Shaping a minibinder against GroES

The target is bacterial GroES, the co-chaperonin that caps the protein-folding chamber of GroEL. The site combines a long loop carrying a run of hydrophobic side chains with neighboring strands and loops rich in glutamate, lysine and arginine.

The target sequence is: MAKEKQSISIEPLGDRVLVKPLEVKGEARTASGIILPGKDTNEKHERGTIVATGPGRMSSDGKHIAMEVKKGDVVWFKRGYDAEEVTISGEELVLTSESNILAIEK

The binder, 73 residues long, starts as: SNDYLRMRFFDKKKGVWRSLYVEYESSRRKIEEFLRVVEDLLKNNKKLTKEEKEILEDYVRKAKRMLKEKDSQ

Structure prediction before any mutation:
Amino acid sequence: MAKEKQSISIEPLGDRVLVKPLEVKGEARTASGIILPGKDTNEKHERGTIVATGPGRMSSDGKHIAMEVKKGDVVWFKRGYDAEEVTISGEELVLTSESNILAIEK
Amino acid sequence: SNDYLRMRFFDKKKGVWRSLYVEYESSRRKIEEFLRVVEDLLKNNKKLTKEEKEILEDYVRKAKRMLKEKDSQ
């Protein structure tokens, strides 16, 4: 049996989510190795796919508050000041809290 | 206008594309990292277009303004 390639996975805690940003249409790799926003793309909101979620936070009363998003959801989100950009297996992901998820795209 | 700054760049040390995002509410650490990356690109990247240089120079001014505001608080 062939050995599977190992990868590192991260499971968010609490109400955190791991989001893979969707590529913005029209962005292209450049000879300089940088990509800067164009006139029409300097918005704070992004689209992304939920890769993983935490189990939900506990309230101060000790009650479990379930997540509203799930793996596979396409969402609109913003990067909060507390968001962390992480690189896992060659992919850029964003670890942030569910409160930064603005909408689920249907 | 908004001082929300973003760029993607290929990080040669890690061998991956990365994004950096900063605004006034970002931590000093994030703003300083952003500024260091931008200044390194301006100094060492020989393939920047004129337009890319102008945007990056504007990014330096804005990131320094963000840091100055934190020093005033």
């Amino acid at each position: 049996m062939a050995k599977e390639k190992q990868s590192i996975s991260i499971e968010p805690l609490g109400d955190r989510v791991l989001v893979k940003p969707l590529e913005v249409k029209g962005e292209a790799r450049t000879a300089s190795g940088i990509i800067l926003p164009g006139k029409d793309t300097n918005e704070k909101h992004e689209r992304g796919t939920i890769v993983a979620t935490g189990p939900g936070r506990m309230s101060s009363d000790g009650k479990h508050i379930a997540m509203e998003v799930k793996k596979g959801d396409v969402v609109w989100f913003k990067r909060g000041y507390d968001a962390e950009e992480v690189t896992i297996s060659g992919e850029e992901l964003v670890l942030t809290s569910e409160s930064n998820i603005l909408a689920i795209e249907k | 206008s908004n001082d929300y700054l973003r760029m993607r760049f290929f990080d040669k040390k890690k061998g991956v594309w990365r994004s950096l995002y900063v605004e006034y509410e970002s931590s000093r650490r994030k703003i300083e990292e952003f500024l260091r990356v931008v200044e390194d690109l301006l100094k060492n990247n020989k393939k920047l277009t004129k337009e890319e240089k102008e945007i990056l120079e504007d990014y330096v001014r804005k990131a320094k303004r963000m840091l100055k505001e934190k020093d005033s608080q």

Every structure and change in binding here is a prediction, with nothing measured. Each mutant is built on the best design so far, the baseline, and compared with it.

The first mutant carries p.Glu52Leu. In the binder's second helix, Glu52 hydrogen-bonds to target Ser32 and rests against target Ile34 and Leu36. The resulting complex is predicted to be looser than the baseline's, and its geometry is uncertain. Leucine's side chain cannot make that hydrogen bond, which may explain the loss.

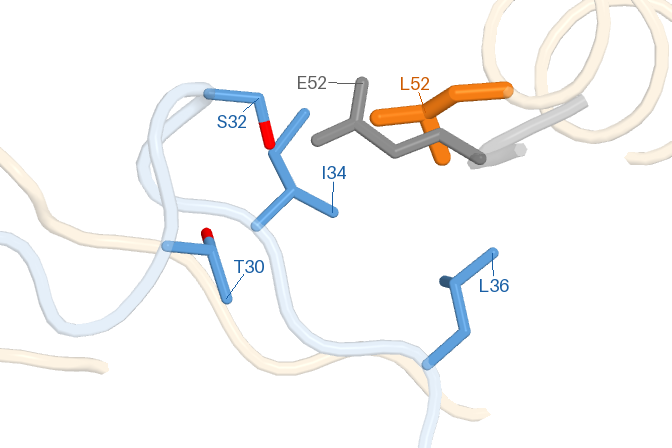
The p.Glu52Leu replacement, with the old side chain gray, the new one orange, and target Ser32, Ile34 and Leu36 blue. These views use one predicted model apiece and draw its polar contacts as dashes; a bond that most other predictions lack is treated as absent in the text.

Next come p.Arg8Ile and p.Ser19Arg. Arg8, in the binder's first strand, pairs backbone to backbone with target Ile35, while Ser19, in the second, hydrogen-bonds to target Glu92. The bottom line is poorer predicted binding. No reliable pose emerges, though arginine may be too bulky for the serine's place.

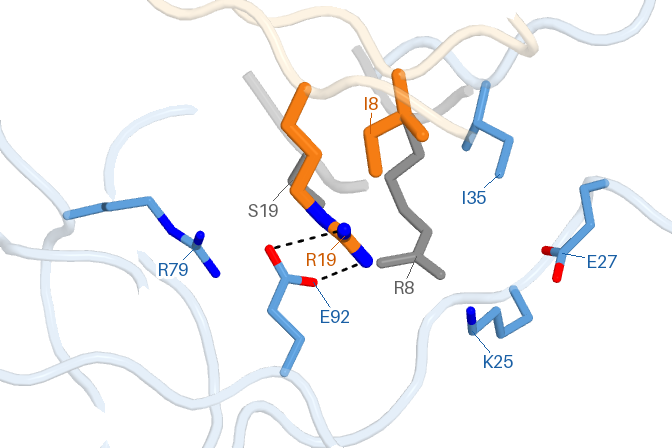
The p.Arg8Ile and p.Ser19Arg replacements with target Ile35, Arg79 and Glu92.

Another mutant combines p.Val16Arg, p.Arg29Lys and p.Lys47Phe. Val16, in the second strand, touches target Gly90; Arg29, in the first helix, forms a salt bridge with target Glu84; and loop residue Lys47 lies against target Ala31 and Ser32. Modelled binding is impaired. Without a trustworthy structure, the cause stays open.

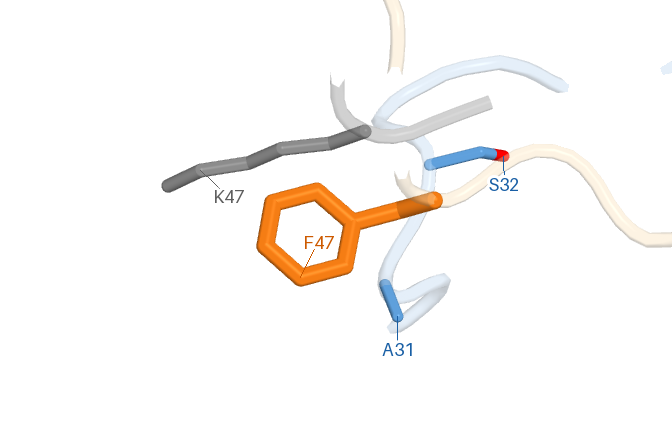
The p.Lys47Phe replacement beside target Ala31 and Ser32.

Pairing p.Val16Arg with p.Glu23Asp changes the valine next to target Gly90 and a loop glutamate that forms a salt bridge with target Lys44. The binder's hold is predicted to loosen. The new contacts are unclear. Arg16 is shared with the previous mutant, making it a suspect, but neither mutant isolates it.

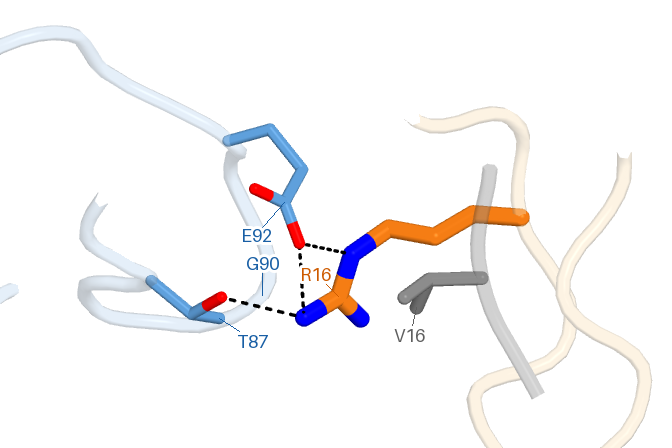
The p.Val16Arg replacement near target Thr87, Gly90 and Glu92.

In the second helix, p.Glu52Asp and p.Leu56Phe alter two residues that cover target Ile34 and Leu36, with Glu52 also bonding to target Ser32. What follows is a large predicted impairment, with no dependable pose. Aspartate may fall short of the serine, and phenylalanine may crowd the loop.

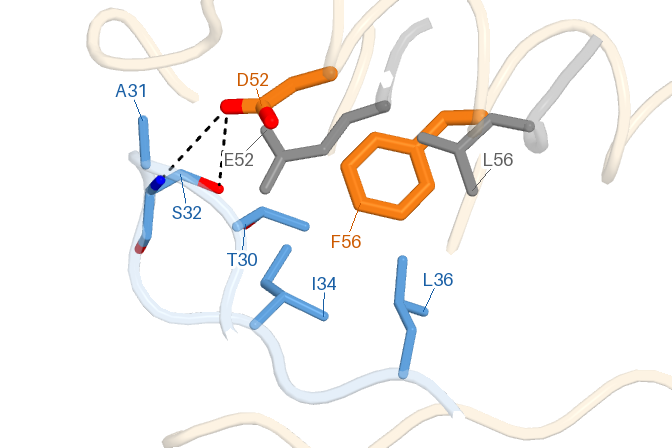
The p.Glu52Asp and p.Leu56Phe replacements with target Ser32, Ile34 and Leu36.

Back on the strands, p.Arg8Tyr comes with p.Val16Met. Arg8 offers only its backbone bond to target Ile35, and Val16 meets only target Gly90. The change is predicted to help binding, and this mutant becomes the baseline. Tyr8 keeps the backbone bond, hydrogen-bonds to target Glu23 and Glu46, and nestles against target Val24, Ile35 and Pro37. Met16 extends to target Thr87, Glu91 and Glu92. Target Glu46 also gains a salt bridge with binder Arg6 and loses a hydrogen bond from binder Tyr21. Both new side chains plausibly bury more surface, so the credit cannot be divided.

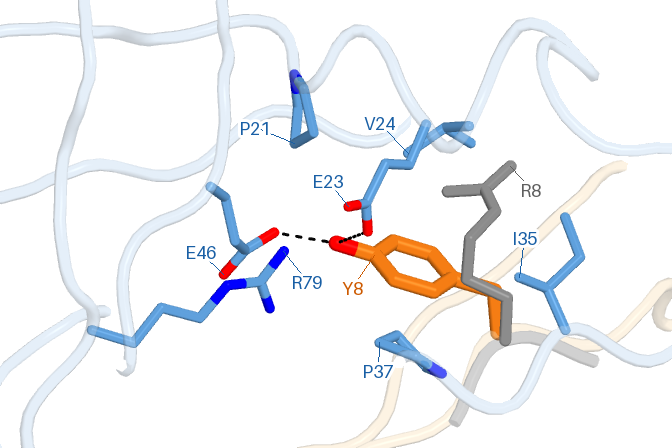
The p.Arg8Tyr replacement among target Glu23, Val24, Ile35, Pro37 and Glu46.

The next mutant bears p.Met7Leu and p.Glu23Asp. First-strand Met7 leans on target Leu36, and binder Glu23 now touches target Tyr81 and bonds to its backbone. This complex is expected to be looser than the baseline's. Leu7 only grazes the target loop, Asp23 finds no stable partner, and neighboring contacts with target Gly80 and Tyr81 disappear. Thinner packing in either place could be responsible.

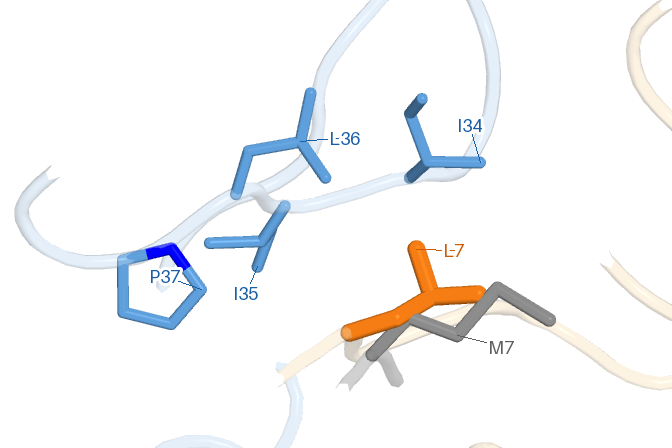
The p.Met7Leu replacement beside target Ile34, Ile35 and Leu36.

On its own, p.Tyr21Arg replaces a second-strand ring lying against target Arg79 and Gly80. The upshot is much poorer predicted binding. The binder cannot be placed with confidence, but a positive charge beside target Arg79 would plausibly be repelled.

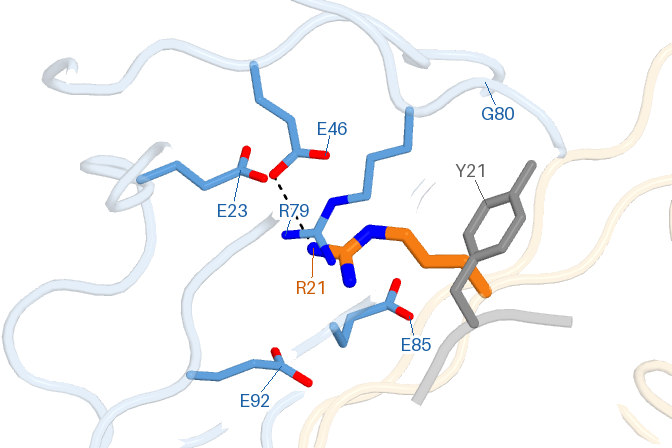
The p.Tyr21Arg replacement with target Glu46, Arg79 and Gly80.

Then p.Ser19Lys joins p.Asp58Val. Ser19 hydrogen-bonds to target Arg79 and Glu92, whereas Asp58, in the second helix, has no lasting target contact. Computed binding is severely impaired, and the pose is unresolved. Lysine may crowd and repel target Arg79, though the valine could contribute too.

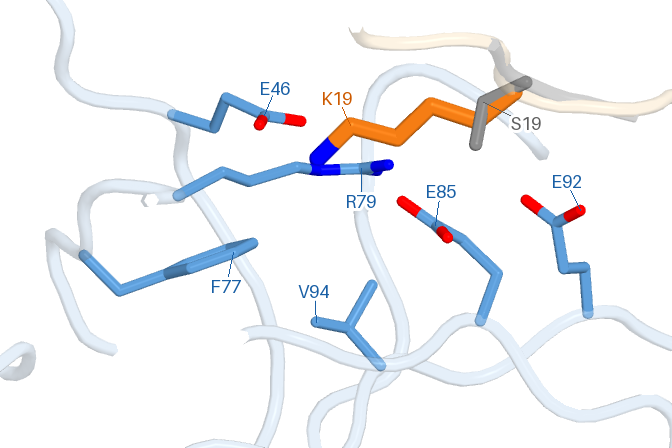
The p.Ser19Lys replacement, laid onto the earlier design's pose, near target Arg79 and Glu92.

A single replacement, p.Asp58Glu, lengthens that same unpartnered aspartate by one carbon. The predicted hold tightens, and Glu58 enters the baseline. The contacts do not explain why: Glu58 has no steady partner either, binder Tyr8 loses target Glu23, and binder Tyr21 loses target Gly80. Glutamate's greater preference for helices is one possibility.

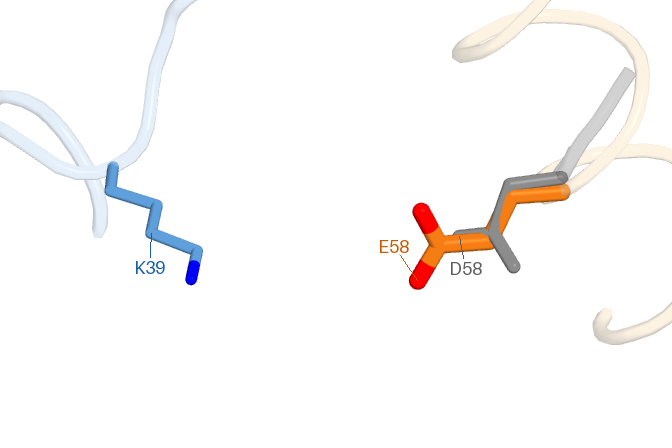
The p.Asp58Glu replacement with target Lys39.

With p.Tyr8Arg and p.Met16Val, two starting residues return. Tyr8 currently touches target Val24, Ile35, Pro37 and Glu46, and Met16 spans target Thr87 and Gly90 through Glu92. The predicted consequence is impairment. Only the backbone bond to target Ile35 and the contact with target Gly90 survive at these positions, supporting the idea that the pair's broader packing matters.

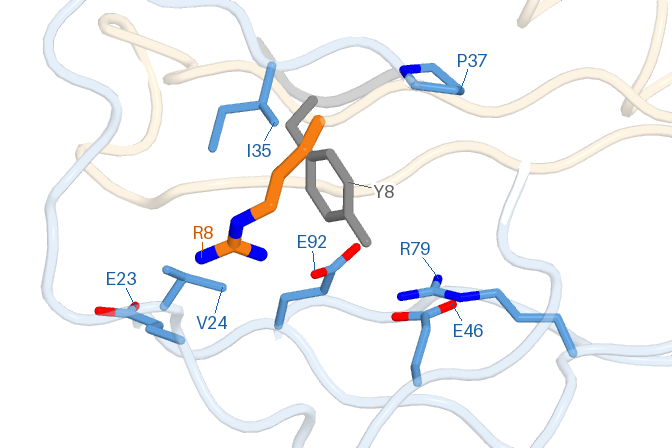
The p.Tyr8Arg replacement among target Val24, Ile35, Pro37 and Glu46.

In the second strand, p.Trp17Leu accompanies p.Arg18Asp. Trp17 covers target Gly33, Ile34 and Ile35, and Arg18 brushes target Glu92. The change is predicted to hurt binding badly, leaving no credible pose. Leucine offers less surface than tryptophan, and aspartate may be repelled by the target glutamate.

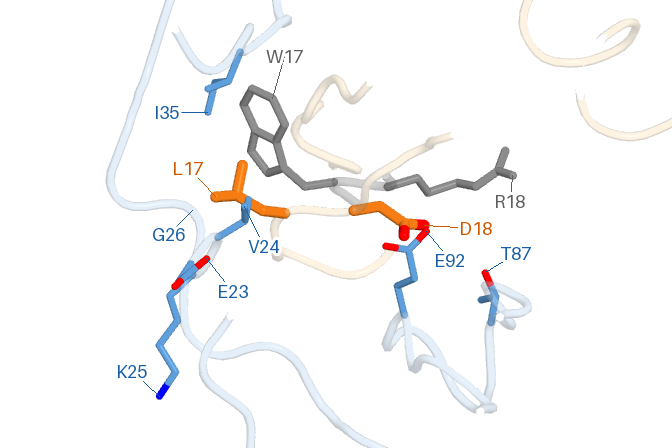
The p.Trp17Leu and p.Arg18Asp replacements, laid onto the earlier design's pose, with target Val24, Ile35 and Glu92.

Three replacements arrive together in p.Arg6Val, p.Tyr21Ala and p.Glu23Asp. First-strand Arg6 forms a salt bridge with target Glu46, Tyr21 rests on target Arg79, and binder Glu23 holds target Tyr81. The complex is predicted to be tighter, and all three are carried forward. Val6 sits against target Pro37 and Glu46, Ala21 still reaches target Arg79, and Asp23 has no settled contact. Although packing on target Tyr81 fades, binder Tyr4 gains contact with target His45 and a hydrogen bond to target Glu46. Smaller side chains may let that tyrosine settle closer.

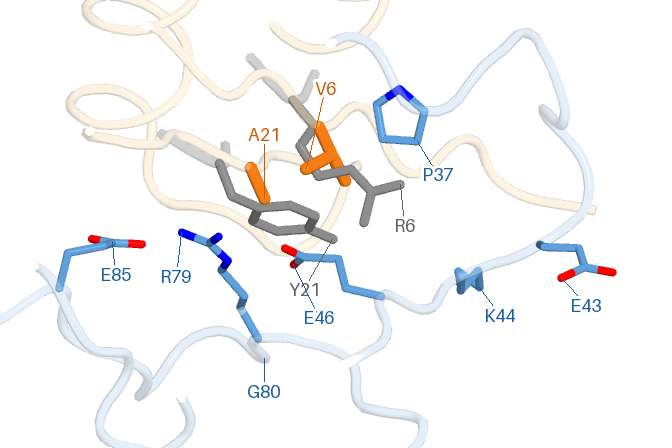
The p.Arg6Val and p.Tyr21Ala replacements with target Pro37, Glu46 and Arg79.

Next, p.Tyr8His is combined with p.Glu25Arg. Tyr8 now lies among target Pro21, Glu23, Val24, Ile35 and Pro37 and bonds to target Glu46, while binder loop residue Glu25 skims target Tyr81. The bottom line is far poorer predicted binding. Arg25 packs against target Tyr81, but His8 retains only target Ile35, and other contacts shift. The smaller, more polar ring probably fills the space less well, though its effect is not isolated.

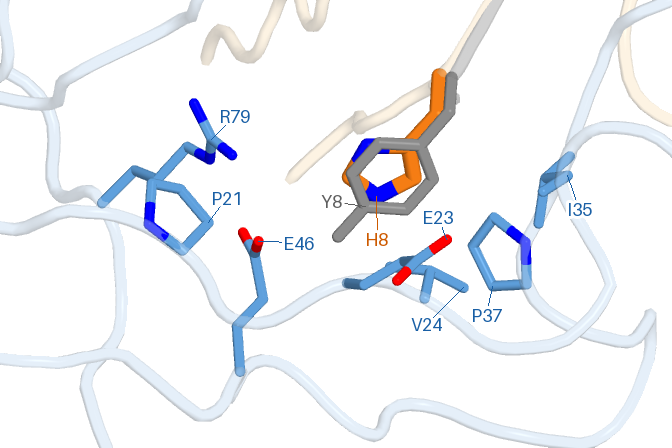
The p.Tyr8His replacement among target Pro21, Val24, Ile35, Pro37 and Glu46.

Near the binder's amino terminus are p.Asn2Gln and p.Asp3Ser. Asn2 only just reaches target Lys44, and Asp3 has no regular partner. Predicted binding is roughly preserved, and the baseline stays. The new residues are just as detached, which likely explains the indifference.

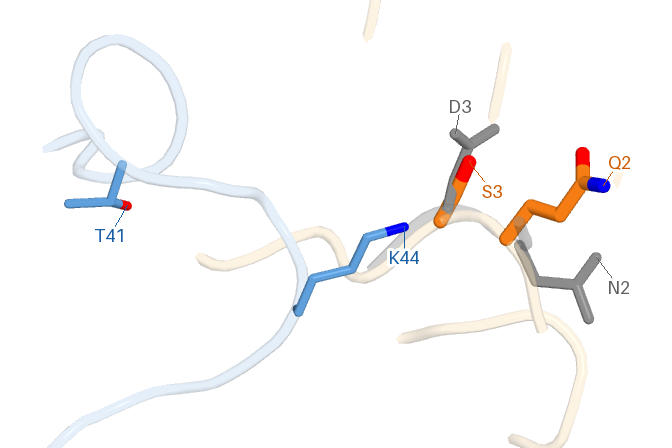
The p.Asn2Gln and p.Asp3Ser replacements near target Thr41 and Lys44.

The p.Ser19Tyr mutant changes only the serine that bonds to target Arg79 and Glu92. The modelled hold loosens sharply, and no clear arrangement emerges. Arginine, lysine and tyrosine here have all appeared in losing mutants, suggesting that size matters beyond charge.

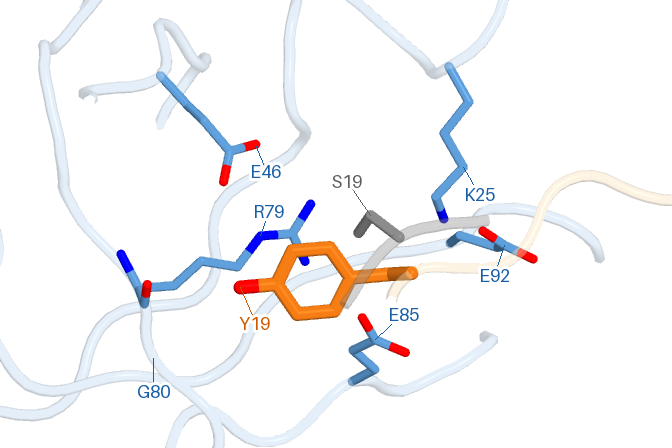
The p.Ser19Tyr replacement with target Arg79, Glu85 and Glu92.

Now p.Asn2Gln is paired with p.Tyr4Asn. Asn2 grazes target Lys44, while Tyr4, in the same loop, packs against target Lys44, His45, Glu46 and Lys78 and bonds to target Glu46 and the Arg79 backbone. What follows is a large computed impairment, without a reliable pose. Since Gln2 was tolerated earlier, losing the tyrosine is the likelier cause.

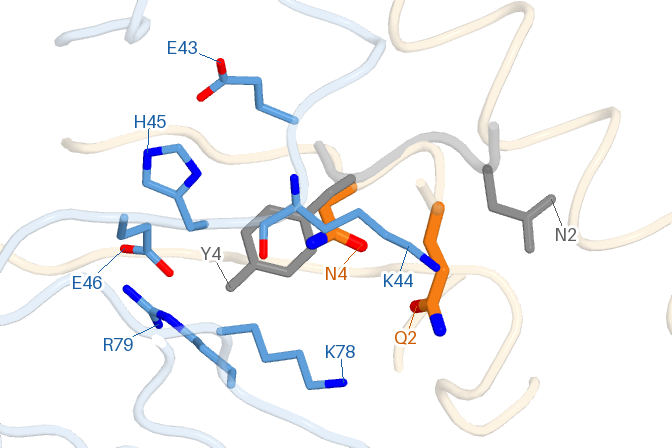
The p.Asn2Gln and p.Tyr4Asn replacements, laid onto the earlier design's pose, with target Lys44, His45, Glu46 and Lys78.

Another mutant carries p.Met7Val and p.Glu25Gly. Met7 touches target Leu36, and Glu25 makes glancing contact with target Tyr81. The change is predicted to help binding, and both replacements join the baseline. Val7 and Gly25 keep those contacts. Binder Asp23 gains a salt bridge with target Lys78 and binder Ser27 meets target Tyr81, while binder Tyr59 leaves target Leu36. Valine suits strands better than methionine or leucine, and glycine may let the loop adjust, so either could contribute.

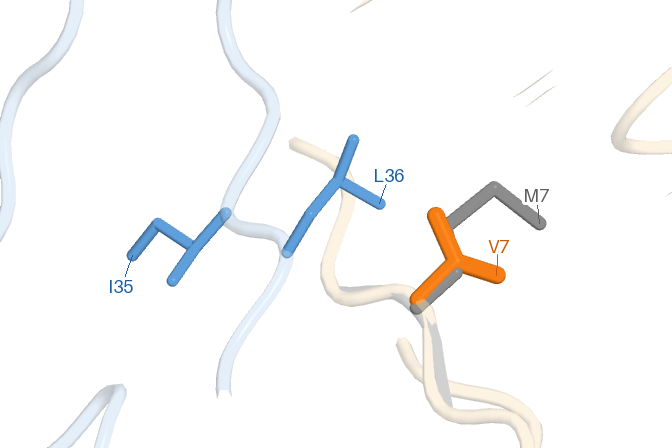
The p.Met7Val replacement beside target Ile35 and Leu36.

The pair p.Leu20Gln and p.Leu56Trp replaces a second-strand leucine that lightly touches target Arg79 and Glu85, and the helix leucine against target Ile34 and Leu36. The complex is expected to be far looser, and its structure is uncertain. Like phenylalanine earlier, tryptophan may overfill position 56, though neither is tested alone.

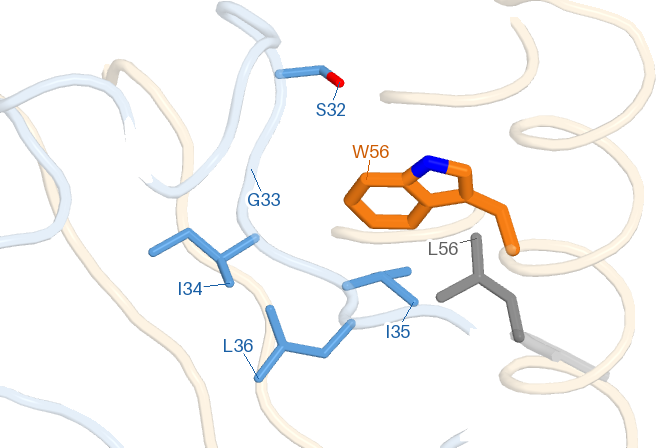
The p.Leu56Trp replacement with target Ile34, Ile35 and Leu36.

The best design overall carries p.Arg6Val, p.Met7Val, p.Arg8Tyr, p.Val16Met, p.Tyr21Ala, p.Glu23Asp, p.Glu25Gly and p.Asp58Glu. It is predicted to bind far better than the start, with a confidently modelled interface.

Its sequence is: SNDYLVVYFFDKKKGMWRSLAVDYGSSRRKIEEFLRVVEDLLKNNKKLTKEEKEILEEYVRKAKRMLKEKDSQ

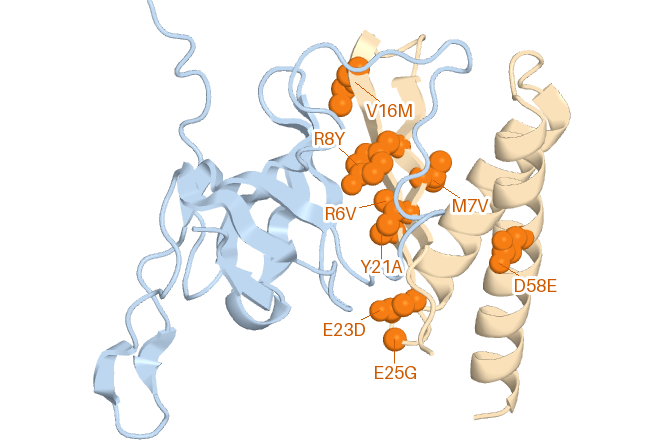
The whole final complex, with the target pale blue, the binder pale orange, and side chains that differ from the start as orange spheres.

The predictions favor a binder that grips the target's hydrophobic loop with both backbone and side chains. Binder positions 8 and 10 pair with the backbone of target Ile35 and Gly33, while binder Val7, Trp17, Leu41, Leu48, Ile55 and Leu56 surround target Ile34 through Leu36. A glutamate at 52 adds a hydrogen bond to target Ser32.

Beside that loop, they favor tyrosines at binder positions 4 and 8, each combining broad packing with a hydrogen bond to target Glu46. Methionine at 16 offers reach, while small residues suit 6, 19 and 21, with Ser19 bonding to target Arg79 and Glu92. Binder Arg18, Asp23, Arg29 and Lys30 meet opposite charges on target Glu92, Lys78, Glu84 and Glu85, respectively.

The clearest things to avoid, from single replacements, are leucine at binder position 52, arginine at 21 and tyrosine at 19. With less certainty, because they come from combined replacements, the predictions also disfavor long basic residues at 16 or 19, aromatic bulk at 56, and giving up the large rings at 4, 8 and 17.